# Fitting a minibinder to an HDOD domain-containing protein

A proline, its rigid ring set in a loop beside a glycine, was the most distinctive residue of this site on an HDOD domain-containing protein. The rest of the site consisted of alanine, leucine, valine and methionine side chains, mostly on helices.

Target sequence: MSTPQELVACVEKLASLPAVYHRIRDLLDDPDSSVLELAEAVSGDAAITARVLRVVNSVLYGFPGKVETVSRAVNLMGMQQIHDLVLSTLVVAAFNGIRPARMHMGRFWSDSVFRGLVARAAARRLGMGDPERMFVEGLLADIGHLVMFQVAPEPSAAALESAARDKEPIQDAEARIVGCNFAEVGAALASAWRLPGGFAKAIGAQLMPALAGPHVNEAALLHLANQVLATREHDTPDEAALALLDPLSVAMLELEPAQIADIRAEAEEGLGAVIALFFPAQGGN

Starting minibinder, 65 residues: FSFNEDDQTPEAIHERSDLRIFLKMFRILFALGNKVLIQELIEMIEDEYGDDENGRKLIAYIRSQ

The predicted pose of the binder on its target:
Amino acid sequence: MSTPQELVACVEKLASLPAVYHRIRDLLDDPDSSVLELAEAVSGDAAITARVLRVVNSVLYGFPGKVETVSRAVNLMGMQQIHDLVLSTLVVAAFNGIRPARMHMGRFWSDSVFRGLVARAAARRLGMGDPERMFVEGLLADIGHLVMFQVAPEPSAAALESAARDKEPIQDAEARIVGCNFAEVGAALASAWRLPGGFAKAIGAQLMPALAGPHVNEAALLHLANQVLATREHDTPDEAALALLDPLSVAMLELEPAQIADIRAEAEEGLGAVIALFFPAQGGN
Amino acid sequence: FSFNEDDQTPEAIHERSDLRIFLKMFRILFALGNKVLIQELIEMIEDEYGDDENGRKLIAYIRSQ
């Protein structure tokens, strides 16, 4: 039996965020910092600069004219959105060598991108939260599973097998067999890596959004994105997704199946381009 | 449908987006009859806003319902 903190401590021996992330975060937290200081910190790392400019120039954003500097990107999108974009690329890169034997990593990251796109589309269409923040939170929402299968592969696989056999939610099997569920592990990772305030709360509460406190809107959007992903292959996927929402989220989101269909269609349309953007040299999948 | 026009919620709570979120959550949980989650909500407000006068007013309002 393991705590979320113990599992995260083990994976931190294999993966960490680079020092440049912590510098960028410190600039965001400093009320005296400026757009220029953030742009200079990002621009001092050629790999991060290239990733930021590729994403900003992608069809995802559709800005007129080519964006050639980080300073211009920050002026167009805002400091927080550039930080979140940088964060998404750095977290994915931090796990680049982590390939648990019992996971299909191409599917894991494809599902993670899809979840992020659903969360982003839902945020935009419902006017709830920041769509770019929700993309990153959706991308990271299942990261606890990656940690669990890397650090505790046998209990994690046993929980997965038990859930399939007994038709129970994976989080219940994980609590019983591993000692914690994947949302708790993801929240612990967000805290240990000092991700932006609210990430740990929203990711940790994605299974029960009422527990997210002031971040309940974000948690409800993640909860929706999980059900849209889980029902992707059902005969009536949008009605199935709605039926799986908890009662608080039903009341907060006020969705009809046609709206879920529109959210799903937007996420499906963007999926290939966004995967290519984040995983351009993805061999073997 | 007009939502509760006789709302006795302290005015300062309506002016703060973080406290308005808790009020919205309370109203939904109360309508659902979920007393366990209402108690969790009170504890969350107390932990984060227990030293805040408006947080204490929100707790008092919730408990009065």
């Amino acid at each position: 039996m393991s705590t979320p903190q113990e599992l995260v401590a083990c994976v931190e021996k294999l993966a960490s965020l680079p020092a440049v992330y912590h510098r960028i975060r410190d600039l965001l937290d400093d009320p005296d910092s400026s757009v220029l200081e953030l742009a200079e910190a990002v621009s001092g790392d050629a790999a991060i600069t290239a990733r930021v400019l590729r994403v900003v120039n992608s069809v995802l954003y559709g800005f007129p004219g080519k964006v050639e500097t980080v300073s211009r990107a920050v002026n167009l999108m805002g400091m927080q959105q550039i930080h979140d974009l940088v964060l998404s690329t750095l977290v994915v890169a931090a796990f680049n060598g982590i390939r648990p034997a019992r996971m299909h990593m191409g599917r894991f990251w494809s599902d993670s991108v899809f979840r992020g796109l659903v969360a982003r589309a839902a945020a935009r269409r419902l006017g709830m939260g920041d769509p770019e923040r929700m993309f990153v939170e959706g991308l990271l929402a299942d990261i606890g599973h990656l940690v669990m299968f890397q650090v505790a592969p046998e209990p994690s696989a046993a929980a997965l097998e038990s859930a399939a056999r007994d038709k129970e939610p994976i989080q219940d099997a994980e609590a019983r067999i591993v000692g914690c569920n994947f949302a708790e592990v993801g929240a612990a990772l967000a805290s240990a890596w000092r991700l932006p305030g609210g990430f740990a709360k929203a990711i940790g509460a994605q299974l029960m959004p009422a527990l997210a406190g002031p971040h309940v809107n974000e948690a409800a959007l993640l909860h929706l994105a999980n059900q849209v992903l889980a029902t992707r292959e059902h005969d009536t996927p949008d009605e199935a997704a709605l039926a799986l929402l908890d009662p608080l989220s039903v009341a907060m989101l006020e969705l009809e199946p046609a709206q879920i269909a529109d959210i799903r269609a937007e996420a499906e349309e963007g999926l290939g381009a966004v995967i290519a953007l984040f995983f351009p040299a993805q061999g073997g999948n | 449908f007009s939502f509760n026009e006789d709302d006795q919620t302290p005015e300062a709570i309506h002016e703060r987006s973080d406290l308005r979120i808790f009020l919205k959550m309370f109203r939904i949980l109360f309508a659902l009859g979920n007393k366990v989650l209402i108690q969790e909500l009170i504890e969350m407000i107390e932990d984060e806003y227990g030293d805040d006068e408006n947080g204490r007013k929100l707790i008092a309002y919730i408990r009065s319902q």

Every structure and outcome here reflects a prediction model's view of the interface, not a laboratory result.

On the binder's first helix, Ile21 and Phe22 met the target's Pro214, with Phe22 also covering Gly213. Met25 lay against the target's Ala210 and Val216, Ile28 against Leu248, Ala251 and Met252, and Leu32 against Pro247. From the binder's second helix, Leu37 reached the target's Ala210, and Met44 its Leu211. Each mutant was made from, and compared with, the incumbent, meaning the best design up to that point.

## 1. Phenylalanine 22 to glutamine

When phenylalanine 22 to glutamine was introduced, the predicted verdict for binding was severe impairment. The phenyl ring had rested on the target's Gly213 and Pro214, whereas the mutant could not be placed reliably. Glycine leaves its backbone exposed and proline offers a ring of carbons, so a flexible, polar amide was probably a poor substitute for a flat aromatic face.

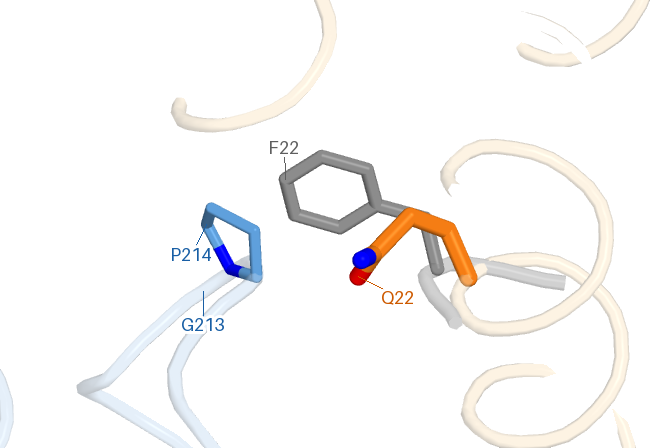
Phenylalanine 22 to glutamine, laid onto the earlier pose, with the old side chain gray, the new one orange and the target's Gly213 and Pro214 blue. In every panel, a dashed line is a polar contact in that particular model; only those that persist from model to model count as bonds in the text.

## 2. Leucine 37 to serine

As a variant of the incumbent, leucine 37 to serine was predicted to be a far weaker binder. Leu37 had covered the target's Ala210, and with serine no trustworthy arrangement emerged. Alanine presents only a methyl group, leaving its partner to supply the reach, which a short, polar serine presumably could not do.

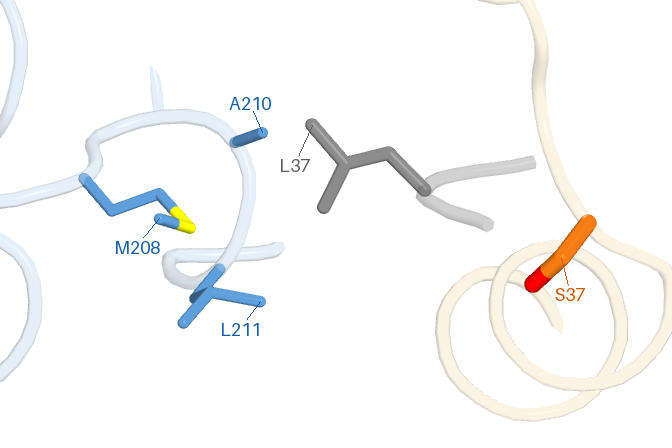
Leucine 37 to serine, overlaid on the earlier pose beside the target's Met208, Ala210 and Leu211.

## 3. Isoleucine 21 to histidine

The model said that isoleucine 21 to histidine weakened the interface. Ile21 had leaned on the target's Pro214, while the mutant's position on the target was uncertain. A polar imidazole may have suited this side of the proline less well than a branched hydrocarbon did.

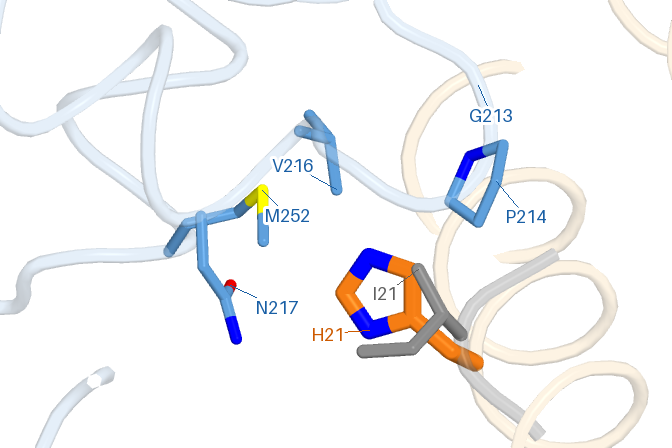
Isoleucine 21 to histidine, superimposed on the earlier pose near the target's Gly213, Pro214 and Val216.

## 4. Methionine 25 to arginine

The call for methionine 25 to arginine was that predicted binding went sharply down. Met25 had nestled against the target's Ala210 and Val216, and the mutant yielded no convincing complex. Neither of those side chains can compensate a charge, so the likely problem was the cost of removing water from arginine.

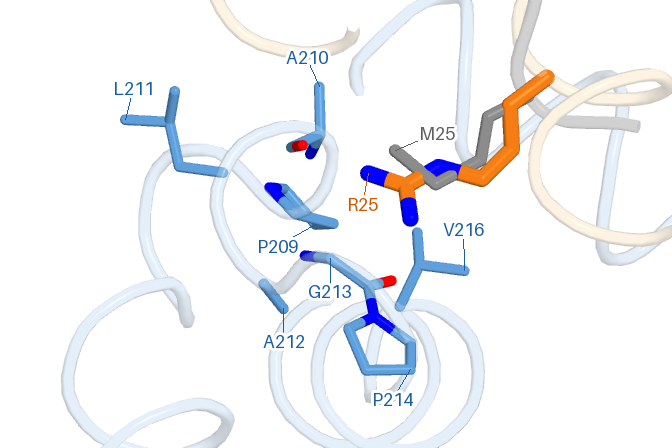
Methionine 25 to arginine, laid onto the earlier pose among target residues including Ala210, Gly213 and Val216.

## 5. Leucine 37 to arginine

Within the binding region, leucine 37 to arginine strongly disfavored modelled binding. Leucine's contact with the target's Ala210 again gave way to an uncertain placement. Arginine had the length that serine lacked yet also fared badly, which suggested that the position needed hydrophobic character and that reach alone was not enough. The starting design remained the incumbent.

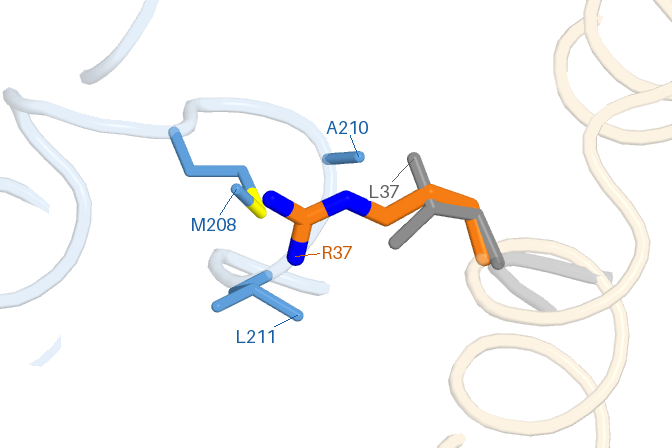
Leucine 37 to arginine, overlaid on the earlier pose with the target's Met208, Ala210 and Leu211.

## 6. Phenylalanine 22 to tyrosine

Phenylalanine 22 to tyrosine amounted to a large upgrade in predicted binding. The new ring sat on the target's Gly213 and Pro214 as the old one had, and the binder's Asp18 now touched Pro214 too. Set beside the glutamine mutant, this implied that a polar group was acceptable provided the aromatic face stayed. No hydrogen bond from the hydroxyl to the target appeared, so the contacts only partly explained the size of the gain. The mutant became the incumbent, and Tyr22 was carried forward.

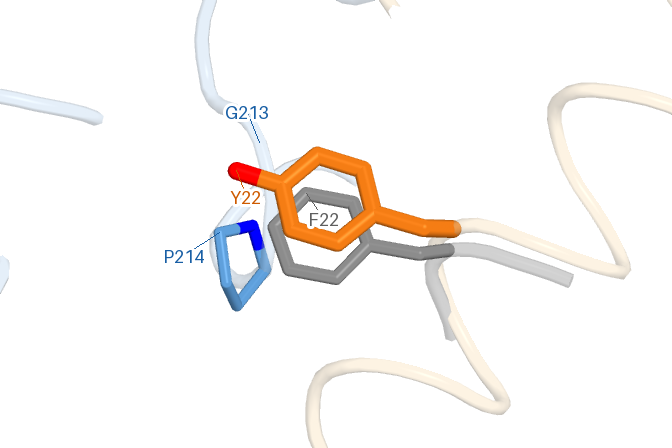
Phenylalanine 22 to tyrosine, with the target's Gly213 and Pro214.

## 7. Methionine 44 to tryptophan

With methionine 44 to tryptophan introduced, the computed verdict was a major loss of binding. Met44, on the second helix, had lain against the target's Leu211, but the model could not settle the mutant on the target. Both residues are hydrophobic, so shape was the more plausible cause: a slender methionine can bend around a neighbor, while a broad, rigid indole cannot.

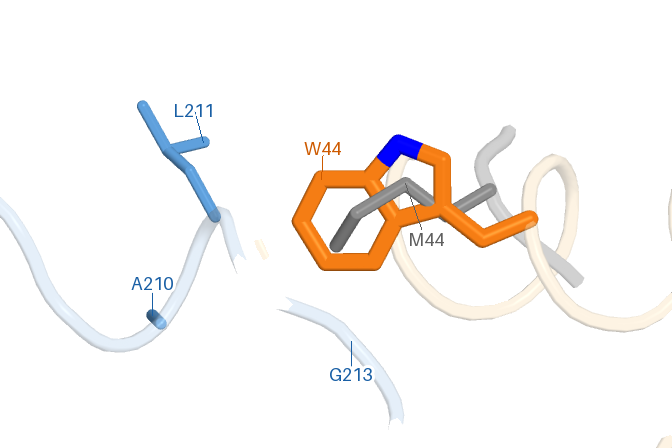
Methionine 44 to tryptophan, beside the target's Ala210, Leu211 and Gly213.

## 8. Isoleucine 28 to leucine

Compared with the incumbent, isoleucine 28 to leucine made a weaker binder in the prediction. In the incumbent, Ile28 met the target's Leu248 and Ala251. Leucine kept those partners and also reached Met252, so the contacts did not account for the loss. Moving the branch point may have spoiled the fit to this helical surface. Touching more of the target was no guarantee of a better design.

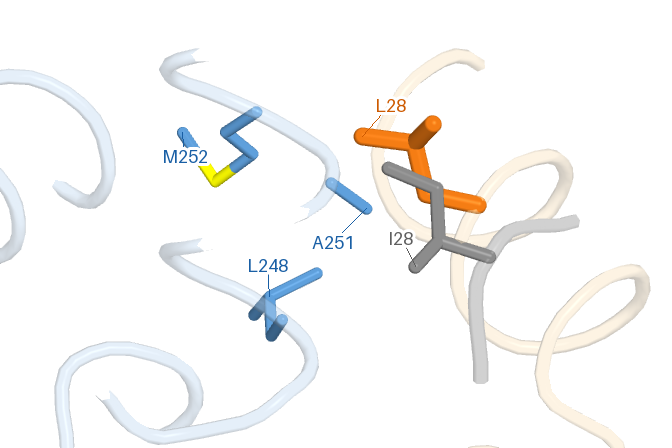
Isoleucine 28 to leucine, with the target's Leu248, Ala251 and Met252.

## 9. Leucine 41 to isoleucine

According to the model, leucine 41 to isoleucine strengthened the interface. Leu41, on the second helix, had made no consistent contact with the target, and Ile41 only grazed its Ala210. Elsewhere, however, the binder's Met25 gained the target's Gly213, and the binder's Leu37 gained Met208. The benefit may therefore have been indirect, with the new branching nudging other side chains into place. Ile41 joined Tyr22 in the new incumbent.

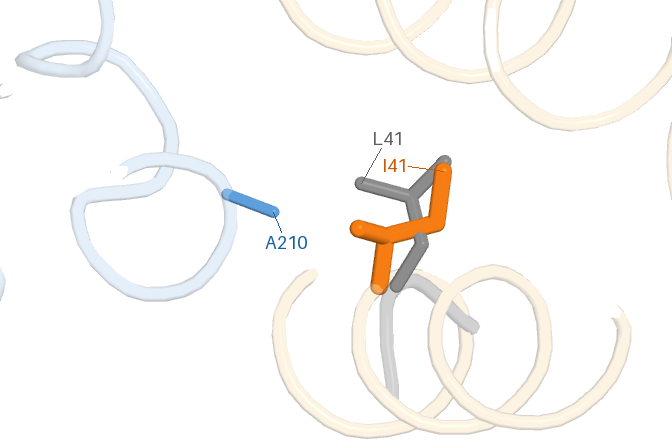
Leucine 41 to isoleucine, near the target's Ala210.

## 10. Glutamate 40 to lysine

For glutamate 40 to lysine, the call was that expected binding went down. Both side chains lay against the target's Leu211 from the second helix, so the contacts offered no explanation. Reversing the charge may have upset the local electrostatics, possibly within the binder itself.

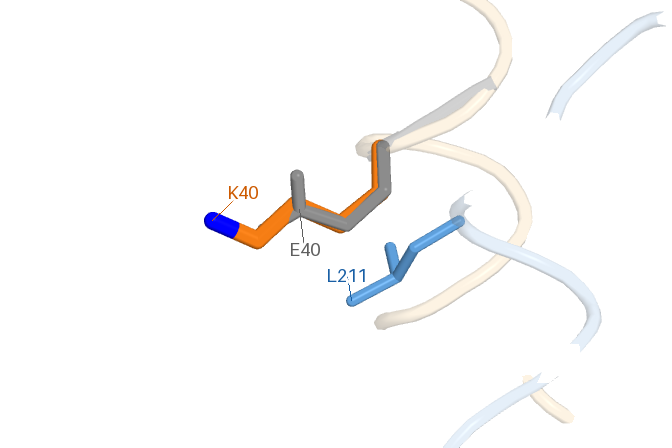
Glutamate 40 to lysine, next to the target's Leu211.

## 11. Methionine 44 to glutamine

At the binding surface, methionine 44 to glutamine had a roughly neutral influence on predicted binding. Methionine's packing against the target's Leu211 was replaced by hydrogen bonds to the backbone of Ala210 and Gly213, while the binder's Met25 lost touch with Gly213. The polar gains apparently offset the packing losses. Unlike tryptophan, glutamine is about as slim and flexible as methionine, which could explain why it was tolerated. The incumbent kept Met44.

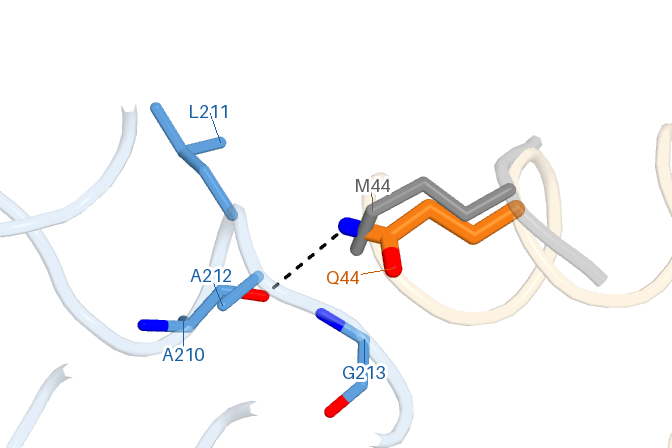
Methionine 44 to glutamine, with the target's Ala210, Leu211, Ala212 and Gly213.

## 12. Leucine 32 to methionine

Leucine 32 to methionine was best thought of as a neutral edit for modelled binding. Either residue rested on the target's Pro247. Farther along the first helix, the binder's Lys24 now packed against the target's Met252, hydrogen-bonded to its backbone and formed a salt bridge with the target's Glu254. Meanwhile, the binder's Met25 and Leu37 let go of Gly213 and Met208, respectively. These changes seemed to cancel, and the edit was not kept.

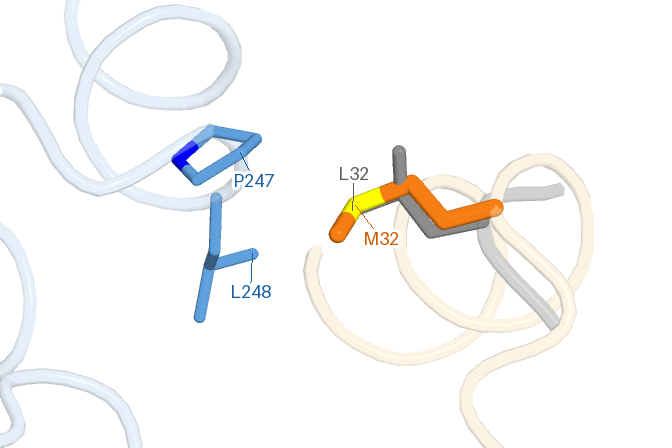
Leucine 32 to methionine, beside the target's Pro247 and Leu248.

## 13. Leucine 32 to tyrosine

Once leucine 32 to tyrosine was introduced, the predicted verdict for binding was impairment. Tyrosine still met the target's Pro247, leaving the cause unclear from contacts alone. Since methionine had been tolerated, the position may have preferred a moderate, nonpolar chain to a bulky ring with a polar tip. What had suited the target's Pro214 did not transfer to this proline.

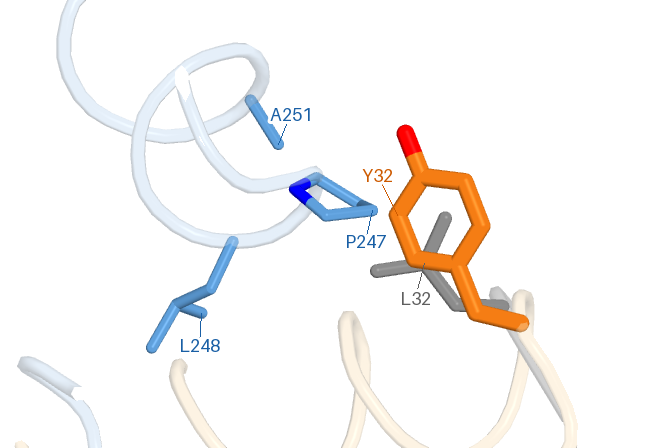
Leucine 32 to tyrosine, with the target's Pro247, Leu248 and Ala251.

## 14. Glutamate 40 to glutamine

As a variant of the incumbent, glutamate 40 to glutamine was computed to bind about equally well. Glutamine preserved the contact with the target's Leu211 while dropping the negative charge. That charge thus looked dispensable, and lysine's penalty more likely came from its positive charge or greater length. Glu40 stayed.

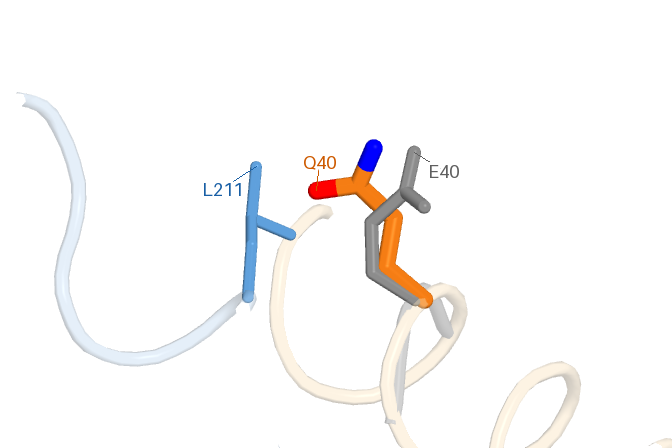
Glutamate 40 to glutamine, alongside the target's Leu211.

## 15. Glutamate 48 to aspartate

The call for glutamate 48 to aspartate was that predicted binding stayed flat. Glu48, on the second helix, had only brushed the target's Pro214, and the shorter aspartate made no lasting contact. So marginal a touch had probably contributed little, and the incumbent was unchanged.

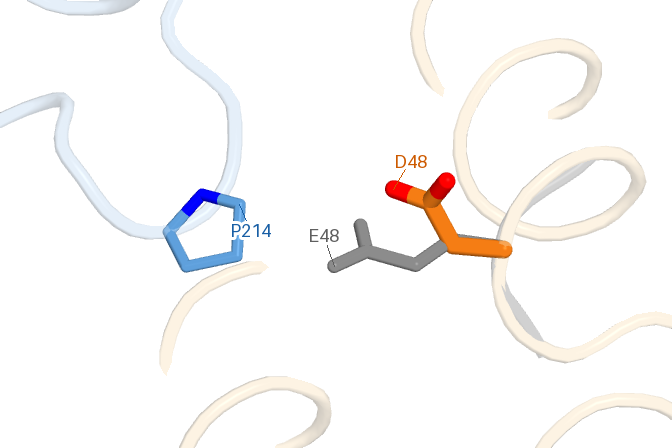
Glutamate 48 to aspartate, near the target's Pro214.

## What this target wants from a binder

The best design overall combined phenylalanine 22 to tyrosine with leucine 41 to isoleucine. It ranked far above the start, and its interface was predicted with confidence.

Final sequence: FSFNEDDQTPEAIHERSDLRIYLKMFRILFALGNKVLIQEIIEMIEDEYGDDENGRKLIAYIRSQ

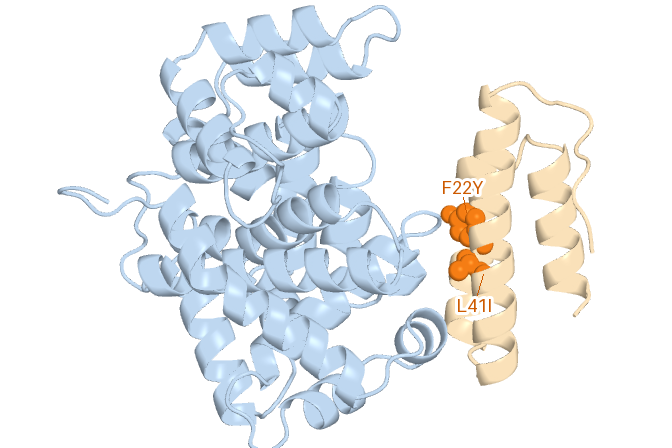
The whole final complex, with the target pale blue, the binder pale orange and the changed side chains, Tyr22 and Ile41, as orange spheres.

The predictions favored a largely hydrophobic face spread across two binder helices. Over the target's Gly213 and Pro214, they preferred an aromatic ring at binder position 22, tyrosine above phenylalanine, flanked by Ile21 and Asp18. Around the target's Ala210, they favored nonpolar Met25 and Leu37, supported by isoleucine at 41. On the helical patch bearing the target's Pro247, Leu248 and Ala251, they favored isoleucine at 28 and leucine or methionine at 32, with the binder's untested Leu29 also against Leu248.

Near the target's Leu211 there was more latitude: position 44 accepted methionine or glutamine, and position 40 glutamate or glutamine. Peripheral position 48 took either acidic residue. The predictions argued against losing the ring at 22, putting polar or charged side chains at 21, 25 or 37, moving the branch at 28, adding bulky rings at 32 or 44, and placing lysine at 40.